The target is the CRISPR-associated endoribonuclease Cas2 from Planococcaceae.

Target sequence: MRLLVFFDLPVDTSNDRKNYRKFRKFLIENGYMMVQYSIYAKIILNHSVLAYQKKKLMDQVPRKGTVDLLLITEKQYAGMERVTSMKKEAAQIASVERIIEL

Starting antibody Fv, with heavy (H:) and light (L:) chains each numbered sequentially: VH: EVQLVESGPGLVQPSQSLSITCTVSGFSLTTSQVHWVRQSPGKGLEWLGVIWGDDYKHYNAAFISRLSITKDNSKSQVFFKMNSLQPNDTAVYYCDRLYDDDDPFSYWGQGTLVTVSA VL: DVLMTQSPLSLPVSLGDQASISCRSSQTLELFVDLNLLEWYLQKPGQSPKLLIYKASDRAYGVPDRFSGSGSGTDFTLKISRVEAEDLGVYYCFQIANLPFTFGGGTKLEIK

The two are predicted to dock like this:
Amino acid sequence: MRLLVFFDLPVDTSNDRKNYRKFRKFLIENGYMMVQYSIYAKIILNHSVLAYQKKKLMDQVPRKGTVDLLLITEKQYAGMERVTSMKKEAAQIASVERIIEL
Amino acid sequence: EVQLVESGPGLVQPSQSLSITCTVSGFSLTTSQVHWVRQSPGKGLEWLGVIWGDDYKHYNAAFISRLSITKDNSKSQVFFKMNSLQPNDTAVYYCDRLYDDDDPFSYWGQGTLVTVSA
Amino acid sequence: DVLMTQSPLSLPVSLGDQASISCRSSQTLELFVDLNLLEWYLQKPGQSPKLLIYKASDRAYGVPDRFSGSGSGTDFTLKISRVEAEDLGVYYCFQIANLPFTFGGGTKLEIK
């Protein structure tokens, strides 16, 4: 299974940018990998840990913005189709530079 | 293959502490979790707590003040300690590994009867 | 905490009968869309509980197809199409959707 995390967090204030960096750092440190800008995925091997993983994630969600969760199968994840020619790295580079400036 | 075996004292006097060791084989404590459950005639099955692969713990709120779960990953052992036992703590105590998507069984120990004398 | 209510508490049957056991939770067990984290266990006399059903409707390995789980959200049912002597014992529902995890009170399946 893959647990997908979609987020749209404000970056308007210094506190907003701090919360953004803290949440992204939490995802990376807890085994989430970037799929696309503001979309992260974690491999979940067993359904028995889902309550724990969801609770741990929810405890880190900032008060402002949106965070959405979607659980998909490995087959569904492997079936993801890229329908543009734009390189993922170019979008990630822009995201990283914005995060660094926060 | 996958096994969990509880080892405990059997008889405990009131106000004493209970210590149970769960010895596991066939899986790693660093990537799996061990749950503790007890069964009594008056209350049936009660989930007591869990230790996760990352060493984090969750306890049933009714037991949090007197329950401690720890483990030794290298010895494949999980340690259950409960303080201040009373006669209503008399139960069969189990350690278990819940259903794993890659190994489609739930594995329970045989259970250990703990009697708290009146 | 999620309260798990089973009915009936005792279910007397004849061998070959159909049996139906209900489990109701005080909160939804649908942790994600179409994922209901409810399990069914059978405990035979003198044995540890054994998993029958996980994710509300999936049979554990080696469980006969006469066992079927159904339901979603807060209402769940275990059905046994043709009861055999080896099916006698106490059935428990168990939720793993919300910490702390909780069991139902049990349903005893016994001969009339």
């Amino acid at each position: 299974m893959r647990l997908l995390v979609f987020f749209d967090l404000p970056v308007d204030t210094s506190n907003d940018r701090k919360n953004y960096r803290k949440f992204r750092k939490f995802l990376i440190e807890n085994g989430y990998m970037m799929v696309q800008y503001s979309i992260y995925a974690k491999i979940i091997l067993n359904h028995s840990v889902l309550a724990y993983q969801k609770k741990k994630l929810m405890d880190q969600v900032p008060r402002k913005g949106t965070v959405d969760l979607l659980l998909i199968t490995e087959k569904q994840y492997a079936g993801m189709e890229r329908v543009t020619s734009m390189k993922k790295e170019a979008a990630q580079i822009a995201s990283v530079e914005r995060i660094i400036e926060l | 293959e996958v096994q969990l075996v509880e080892s405990g004292p059997g008889l405990v006097q009131p106000s004493q502490s209970l210590s149970i060791t769960c010895t596991v084989s066939g899986f790693s404590l660093t990537t799996s979790q061990v749950h503790w459950v007890r069964q009594s005639p008056g209350k049936g099955l009660e989930w007591l707590g869990v230790i996760w692969g990352d060493d984090y713990k969750h306890y049933n709120a009714a037991f949090i003040s007197r329950l401690s779960i720890t483990k030794d990953n290298s010895k494949s052992q999980v340690f259950f300690k409960m303080n201040s036992l009373q006669p209503n703590d008399t139960a069969v105590y189990y350690c278990d590994r819940l259903y794993d998507d890659d190994d489609p069984f739930s594995y329970w120990g045989q259970g250990t009867l703990v009697t708290v004398s009146a | 905490d999620v309260l798990m209510t089973q009915s009936p508490l005792s279910l007397p049957v004849s061998l070959g009968d159909q049996a139906s056991i209900s489990c109701r939770s005080s909160q939804t067990l649908e942790l994600f869309v179409d994922l209901n984290l409810l399990e069914w266990y059978l405990q035979k006399p003198g044995q540890s509980p054994k998993l029958l059903i996980y994710k509300a409707s999936d049979r554990a390995y080696g469980v006969p197809d006469r066992f079927s789980g159904s339901g979603s959200g807060t209402d769940f049912t275990l059905k046994i199409s043709r009861v055999e002597a080896e099916d006698l014992g106490v059935y428990y529902c168990f939720q793993i959707a919300n910490l702390p995890f909780t069991f139902g009170g049990g349903t005893k399946l016994e001969i009339k």

All structures and binding effects described here are computed predictions, not measurements.

The first variant combines H:W52F, H:D54E and L:F101P. Among the target's residues, written without a prefix, V49 and Y52 lie against H:W52, and A51 against L:F101. H:D54 hydrogen-bonds to Y52 and forms a salt bridge with K56. The predicted effect is strongly negative. No reliable pose emerges, so the loss cannot be traced to one edit, and the starting design stays.

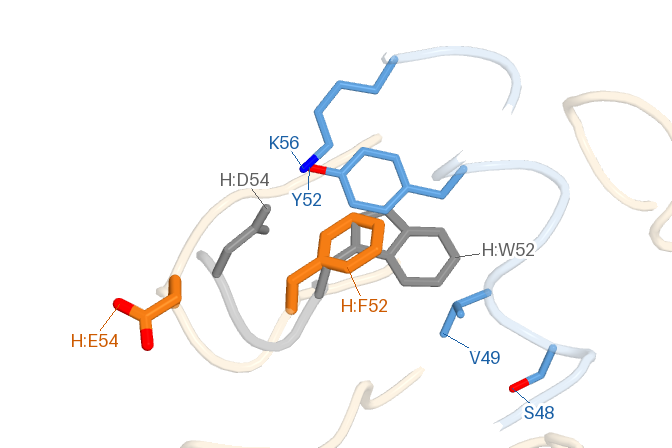
H:W52F and H:D54E overlaid on the earlier pose near V49, Y52 and K56, with old side chains gray, new ones orange and target residues blue. Here and below, any dashes link polar atoms that lie close in one sampled model; the text follows the consensus of the predictions, so the two can differ.

Next come H:D101Y and L:A97W. H:D101 hydrogen-bonds to the target's N46 and H47, while L:A97 only grazes A51. Computed binding goes down sharply. The binder cannot be placed with confidence, perhaps because the two bulky rings lack room.

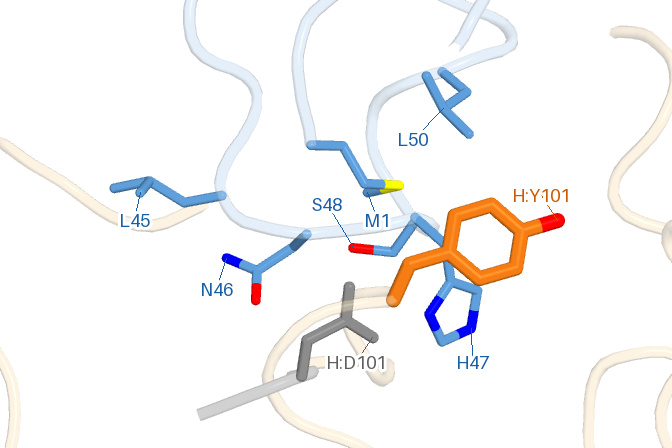
H:D101Y overlaid on the earlier pose near L45, N46 and H47.

H:D54W and H:D101E replace the aspartate that holds Y52 and K56 and the one that holds N46 and H47. This variant is far inferior by the score. Its pose is uncertain, though tryptophan clearly cannot supply a salt bridge to K56.

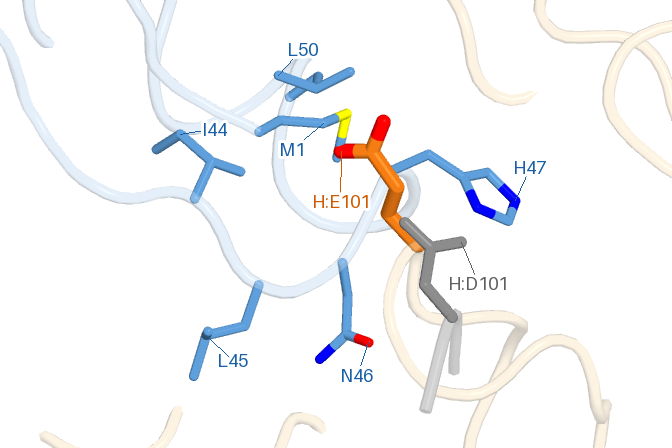
H:D101E overlaid on the earlier pose near L45, N46 and H47.

In the light chain, L:L37R and L:K55R change two neighbors of the target's H47, and L:F101T removes the ring beside A51. The combination is predicted to be very harmful. There is no dependable structure to explain why, although two arginines may crowd the histidine.

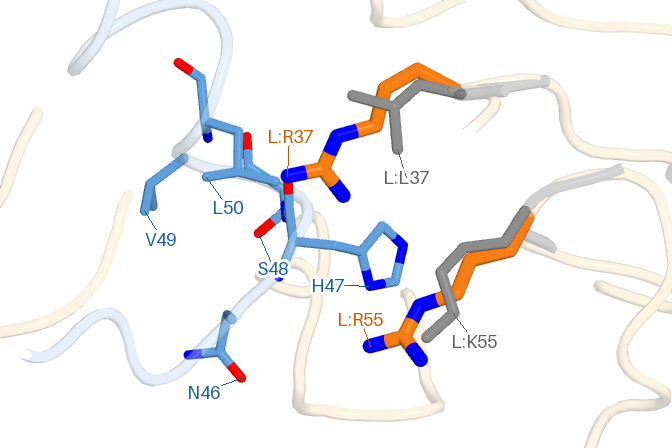
L:L37R and L:K55R overlaid on the earlier pose around H47 and L50.

The next variant carries H:G53S, H:D100N and H:D101E. H:G53 has no lasting target contact, H:D100 hydrogen-bonds to N46, and H:D101 to N46 and H47. These edits are expected to enhance affinity, and all three carry forward.

H:S53 stays clear of the target, while H:N100 keeps the N46 bond and adds contact with L45. H:E101 still bonds to H47 and now also to the backbones of M1 and L45, plausibly helped by glutamate's extra reach. Nearby, H:Q33 switches its bond from S48 to N46, and H:H35 takes up S48. H:D101E also appeared in the poorly scoring H:D54W variant, which casts suspicion on that tryptophan.

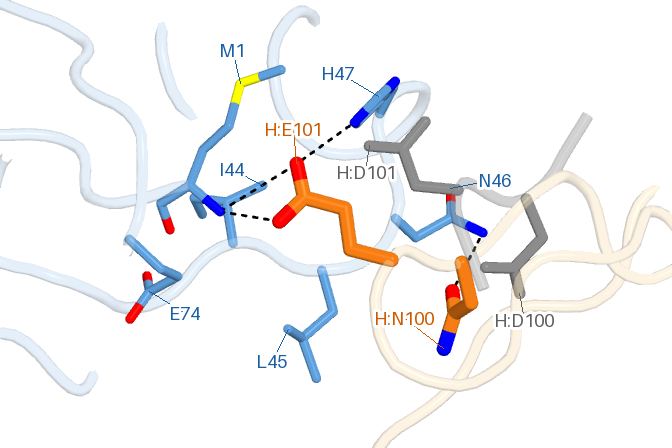
H:D101E and H:D100N beside M1, L45, N46 and H47.

On this new background come H:L98S, L:F32Y and L:L99D. The backbone of H:L98 bonds to N46, L:F32 sits against L3, L50, K54 and L71, and L:L99 meets A51 and Y52. The predicted effect is large and negative. No trustworthy pose results, but adding a hydroxyl and a charge to largely nonpolar contacts could be costly.

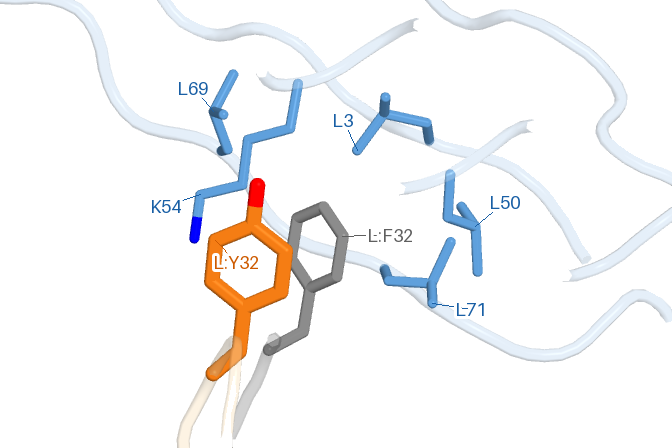
L:F32Y overlaid on the earlier pose among L3, L50, K54 and L71.

H:Q33E alters a glutamine that hydrogen-bonds to N46, and its companion, L:D34G, changes a residue with no steady hold on the target. Computed binding goes down. H:E33 bonds to both N46 and S48, but H:L98, H:Y99 and H:N100 lose their bonds to N46. That trade may be a poor one, or the glycine may loosen its own loop.

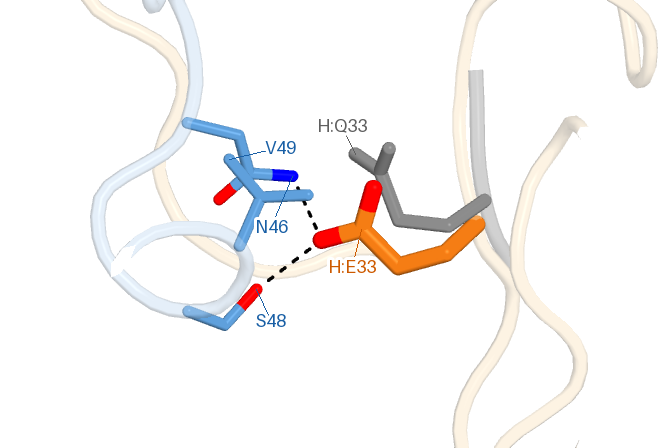
H:Q33E beside N46, S48 and V49.

H:W52Y, H:Y56I and L:F101N exchange three aromatic residues. H:W52 covers S48, V49 and Y52, H:Y56 leans on Y52, and L:F101 meets S48 and A51. The set is expected to reduce affinity greatly. H:Y52 no longer reaches S48, H:I56 still touches the target's Y52, and L:N101 loses contact. H:D54 and H:H58 also stop packing against that tyrosine, suggesting that this helix needs broader cover.

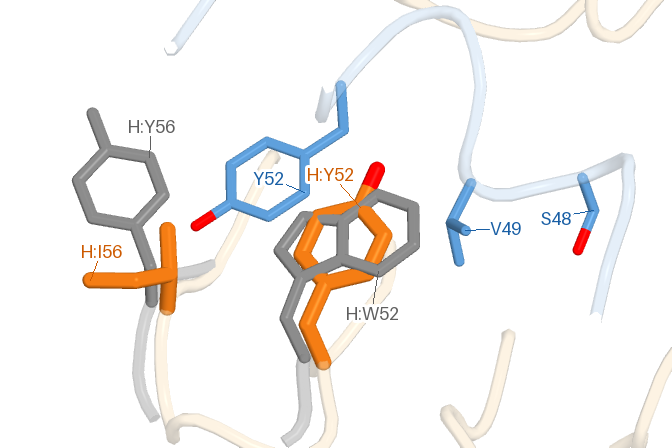
H:W52Y and H:Y56I facing the target's S48, V49 and Y52.

Another variant joins H:L98I, H:Y99F and L:F32G. Both heavy-chain residues bond to N46 through their backbones, H:Y99 also rests on H47, and L:F32 occupies the leucine-rich patch around L3 and L71. By the score, it is much inferior to the best design so far. H:F99 retains H47, but both backbone bonds disappear, and L:G32 just brushes L71. Uncovering the nonpolar patch and loosening the hold on N46 probably both contribute.

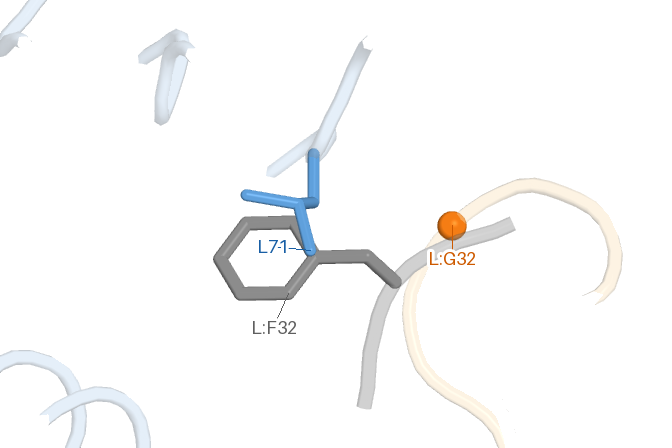
L:F32G beside L71, with the old binder overlaid on the new pose.

H:W52Y returns, now with H:L98Y and H:E101K. The tryptophan spans S48, V49 and Y52, the leucine's backbone bonds to N46, and the glutamate engages M1, L45 and H47. Computed binding falls steeply. No credible pose is found. One suspect is the lysine, which cannot accept hydrogen bonds with its side chain as glutamate does.

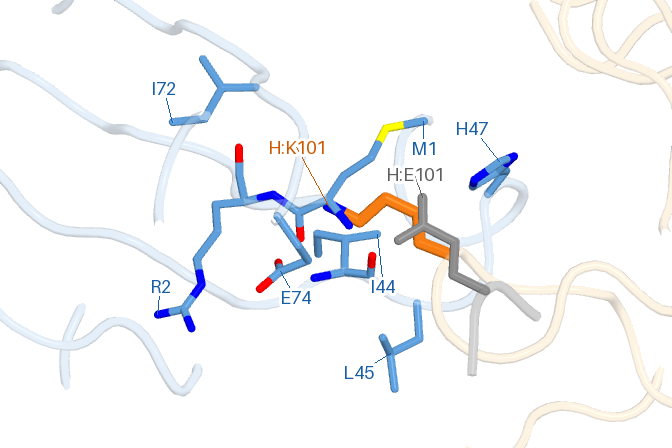
H:E101K overlaid on the earlier pose near M1, L45 and H47.

H:W52I and H:L98H revisit the cover over S48, V49 and Y52 and the backbone link to N46. The pair is predicted to be very harmful. H:I52 touches only the target's Y52, H:H98 merely skims S48, and H:Q33 lets go of N46. Isoleucine seems too small to stand in for the tryptophan, although the histidine may share the blame.

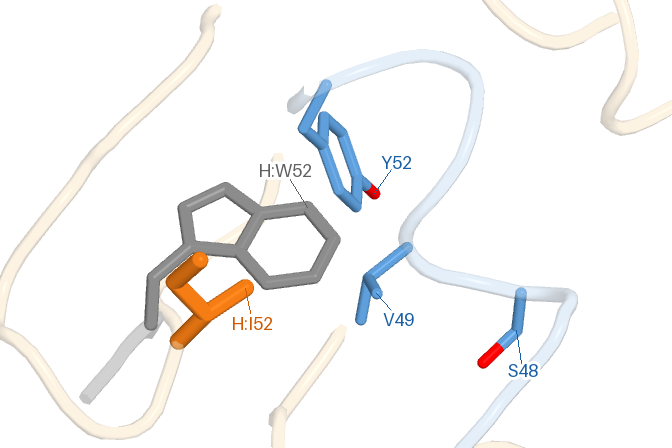
H:W52I facing S48, V49 and Y52.

With H:Q33F, H:W52F and L:F32L, the edits fall on a hydrogen-bond partner of N46, the ring over V49 and Y52, and the ring against L3 and L71. A large reduction in affinity is expected. The binder shifts: H:F33 lies on S48 and V49, H:F52 keeps only Y52, and L:L32 moves to M1, L71 and I72. H:Y56 gains contacts farther along the helix, but these apparently cannot replace the lost bonds to N46 and S48.

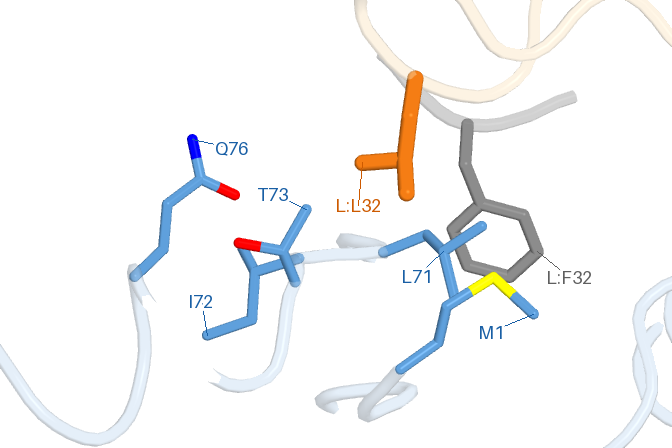
L:F32L near M1, L71 and I72, with the old binder overlaid on the new pose.

H:Q33F, H:L98T and H:N100E each change a residue that hydrogen-bonds to N46. The predicted effect is strongly negative. In a displaced pose, H:F33 contacts V49, H:T98 hardly reaches the target, and H:E100 touches N46 without bonding to it. The asparagine's amide likely needs polar partners, which simple contact cannot replace.

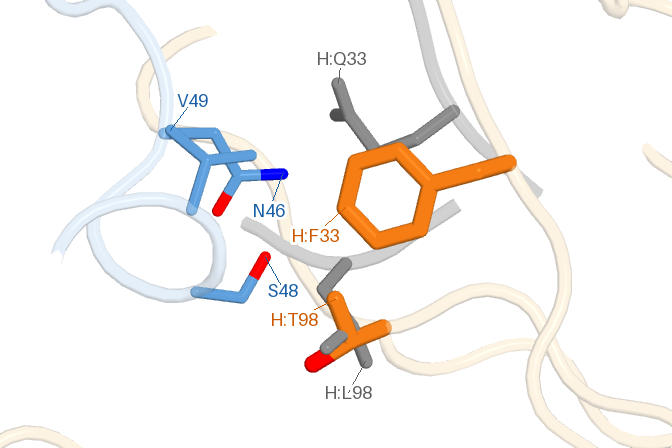
H:Q33F and H:L98T near N46, S48 and V49.

L:L37D and L:F101Y add polarity to a leucine lying against H47 and L50 and a phenylalanine against S48 and A51. Computed binding goes down. L:D37 gains a hydrogen bond to H47 but gives up L50, L:Y101 makes only faint contact, and H:Q33 leaves N46 for S48. The new bond probably does not repay the lost packing.

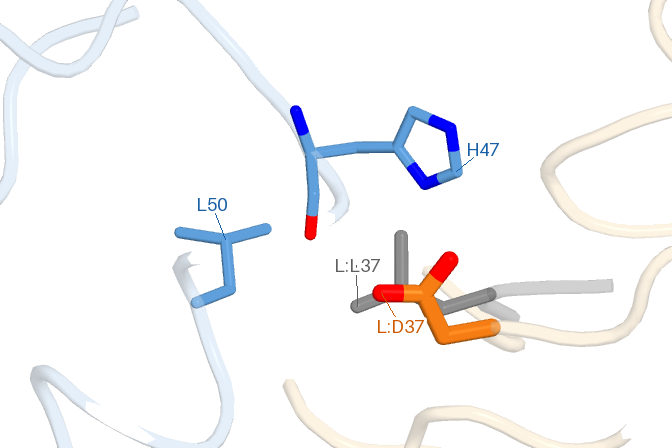
L:L37D beside H47 and L50.

H:Q33E is tried again, this time with H:H35L and H:L98G. H:Q33 and the backbone of H:L98 bond to N46, and H:H35 bonds to S48. The variant is superior by the score and becomes the best design so far.

H:E33 bonds to N46, S48 and the backbone of V49, while H:L35 and H:G98 scarcely meet the target. H:S32 gains a bond to N46, and H:Y99 trades its N46 bond for a backbone bond with H47, though H:E101 loses its bonds to M1 and L45. A carboxylate suits the exposed backbone NH groups at the start of a helix. Since H:Q33E scored poorly alongside L:D34G, its value seems to depend on context, perhaps on the room opened at H:35 and H:98.

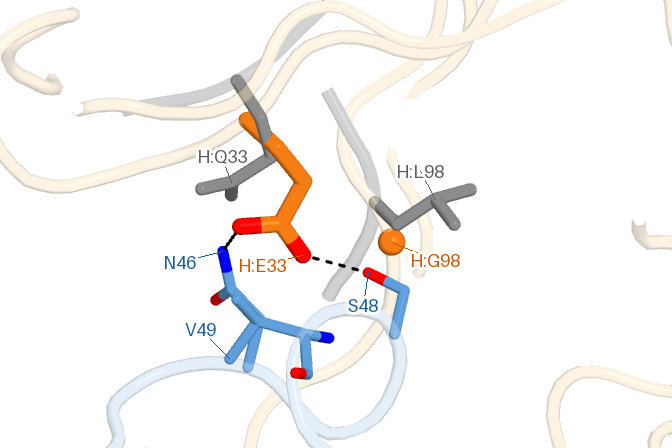
H:Q33E and H:L98G beside N46, S48 and V49.

Building on that design, H:H58N replaces a histidine resting on Y52, and H:P104N a proline with no persistent target contact. The pair is predicted to be helpful and is kept. H:N58 only grazes Y52 and H:N104 stays off the target, so their own contacts do not explain the gain. The effect may be indirect, as H:E101 recovers its bonds to M1 and L45 and H:E33 settles against S48.

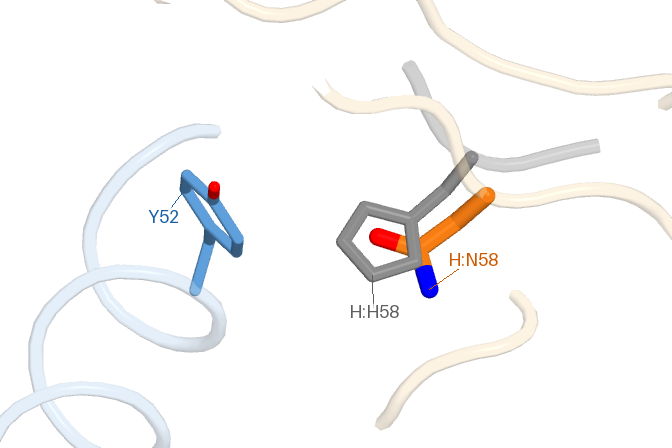
H:H58N next to the target's Y52.

L:L37S and L:L99F replace leucines that now touch L50 and Y52, respectively. The edits are expected to reduce affinity. L:F99 spreads across A51, Y52 and K55, and other light-chain residues pick up L50 as L:S37 loses contact. However, H:S32 loses its N46 bond and H:E33 its packing against N46 and S48, which may outweigh those gains.

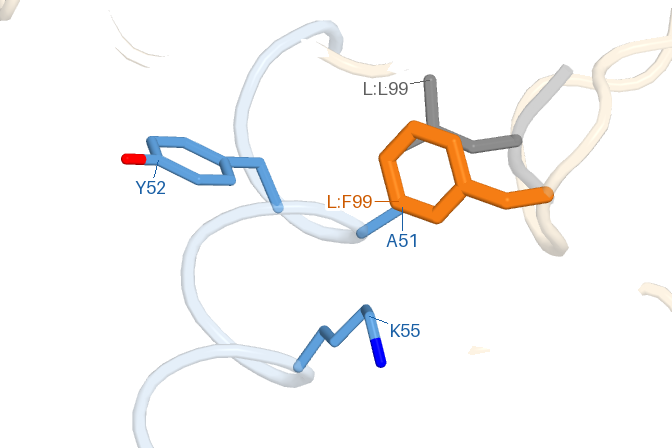
L:L99F near A51, Y52 and K55.

H:E33F, H:Y99D and H:E101G change the glutamate bonded to N46, S48 and V49, the tyrosine holding H47, and the glutamate engaging M1, L45 and H47. Computed binding drops sharply. The pose moves, with H:F33 resting on S48 and V49 and both H:D99 and H:G101 nearly out of contact. Dismantling so much of the hydrogen-bond network is the likely cause.

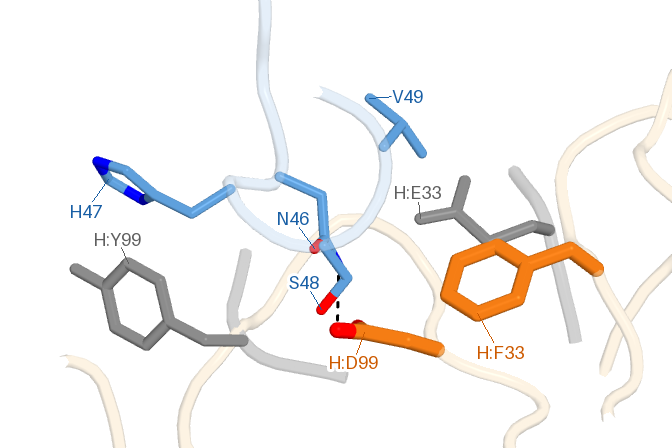
H:E33F and H:Y99D near N46, H47, S48 and V49.

The best design overall carries H:Q33E, H:H35L, H:G53S, H:H58N, H:L98G, H:D100N, H:D101E and H:P104N, with the light chain unchanged. Its predicted binding is far better than that of the starting design, and its interface is modelled with confidence.

Final sequence: VH: EVQLVESGPGLVQPSQSLSITCTVSGFSLTTSEVLWVRQSPGKGLEWLGVIWSDDYKNYNAAFISRLSITKDNSKSQVFFKMNSLQPNDTAVYYCDRGYNEDDNFSYWGQGTLVTVSA VL: DVLMTQSPLSLPVSLGDQASISCRSSQTLELFVDLNLLEWYLQKPGQSPKLLIYKASDRAYGVPDRFSGSGSGTDFTLKISRVEAEDLGVYYCFQIANLPFTFGGGTKLEIK

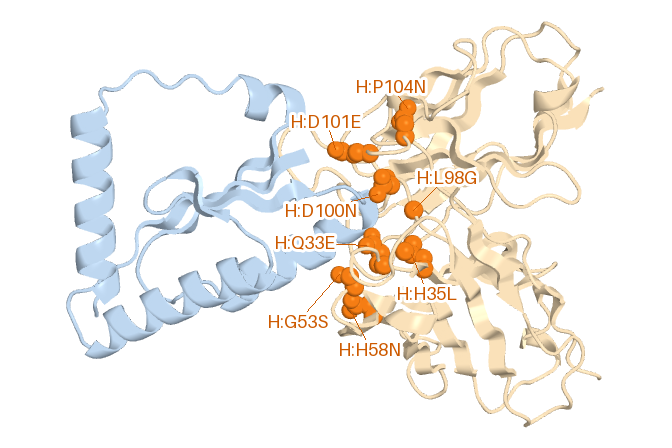
The whole final complex, with the target pale blue, the binder pale orange and side chains that differ from the start as orange spheres.

For this target, the predictions favor a polar grip on the stretch from L45 to V49, where a loop enters a helix. Glutamate at H:33, accompanied by smaller residues at H:35 and H:98, bonds to N46, S48 and the V49 backbone. H:S32 and H:N100 add polar partners for N46, H:Y99 holds H47, and glutamate at H:101 links M1, L45 and H47.

Around that center, they favor keeping broad aromatic cover from H:W52 and H:Y56 on the target's Y52, and the H:D54 salt bridge to K56. The light chain supplies nonpolar surfaces: L:F32 against L3, L69 and L71, L:L37 against L50, L:L99 against Y52, and L:F101 against S48.

The predictions argue against phenylalanine at H:33, smaller side chains at H:52, removing the acid at H:101, and shrinking or adding polarity to those light-chain contacts. Because every variant combines edits, these preferences are inferred from groups of changes, but new contacts repeatedly fail to improve computed binding when the hold on N46 weakens.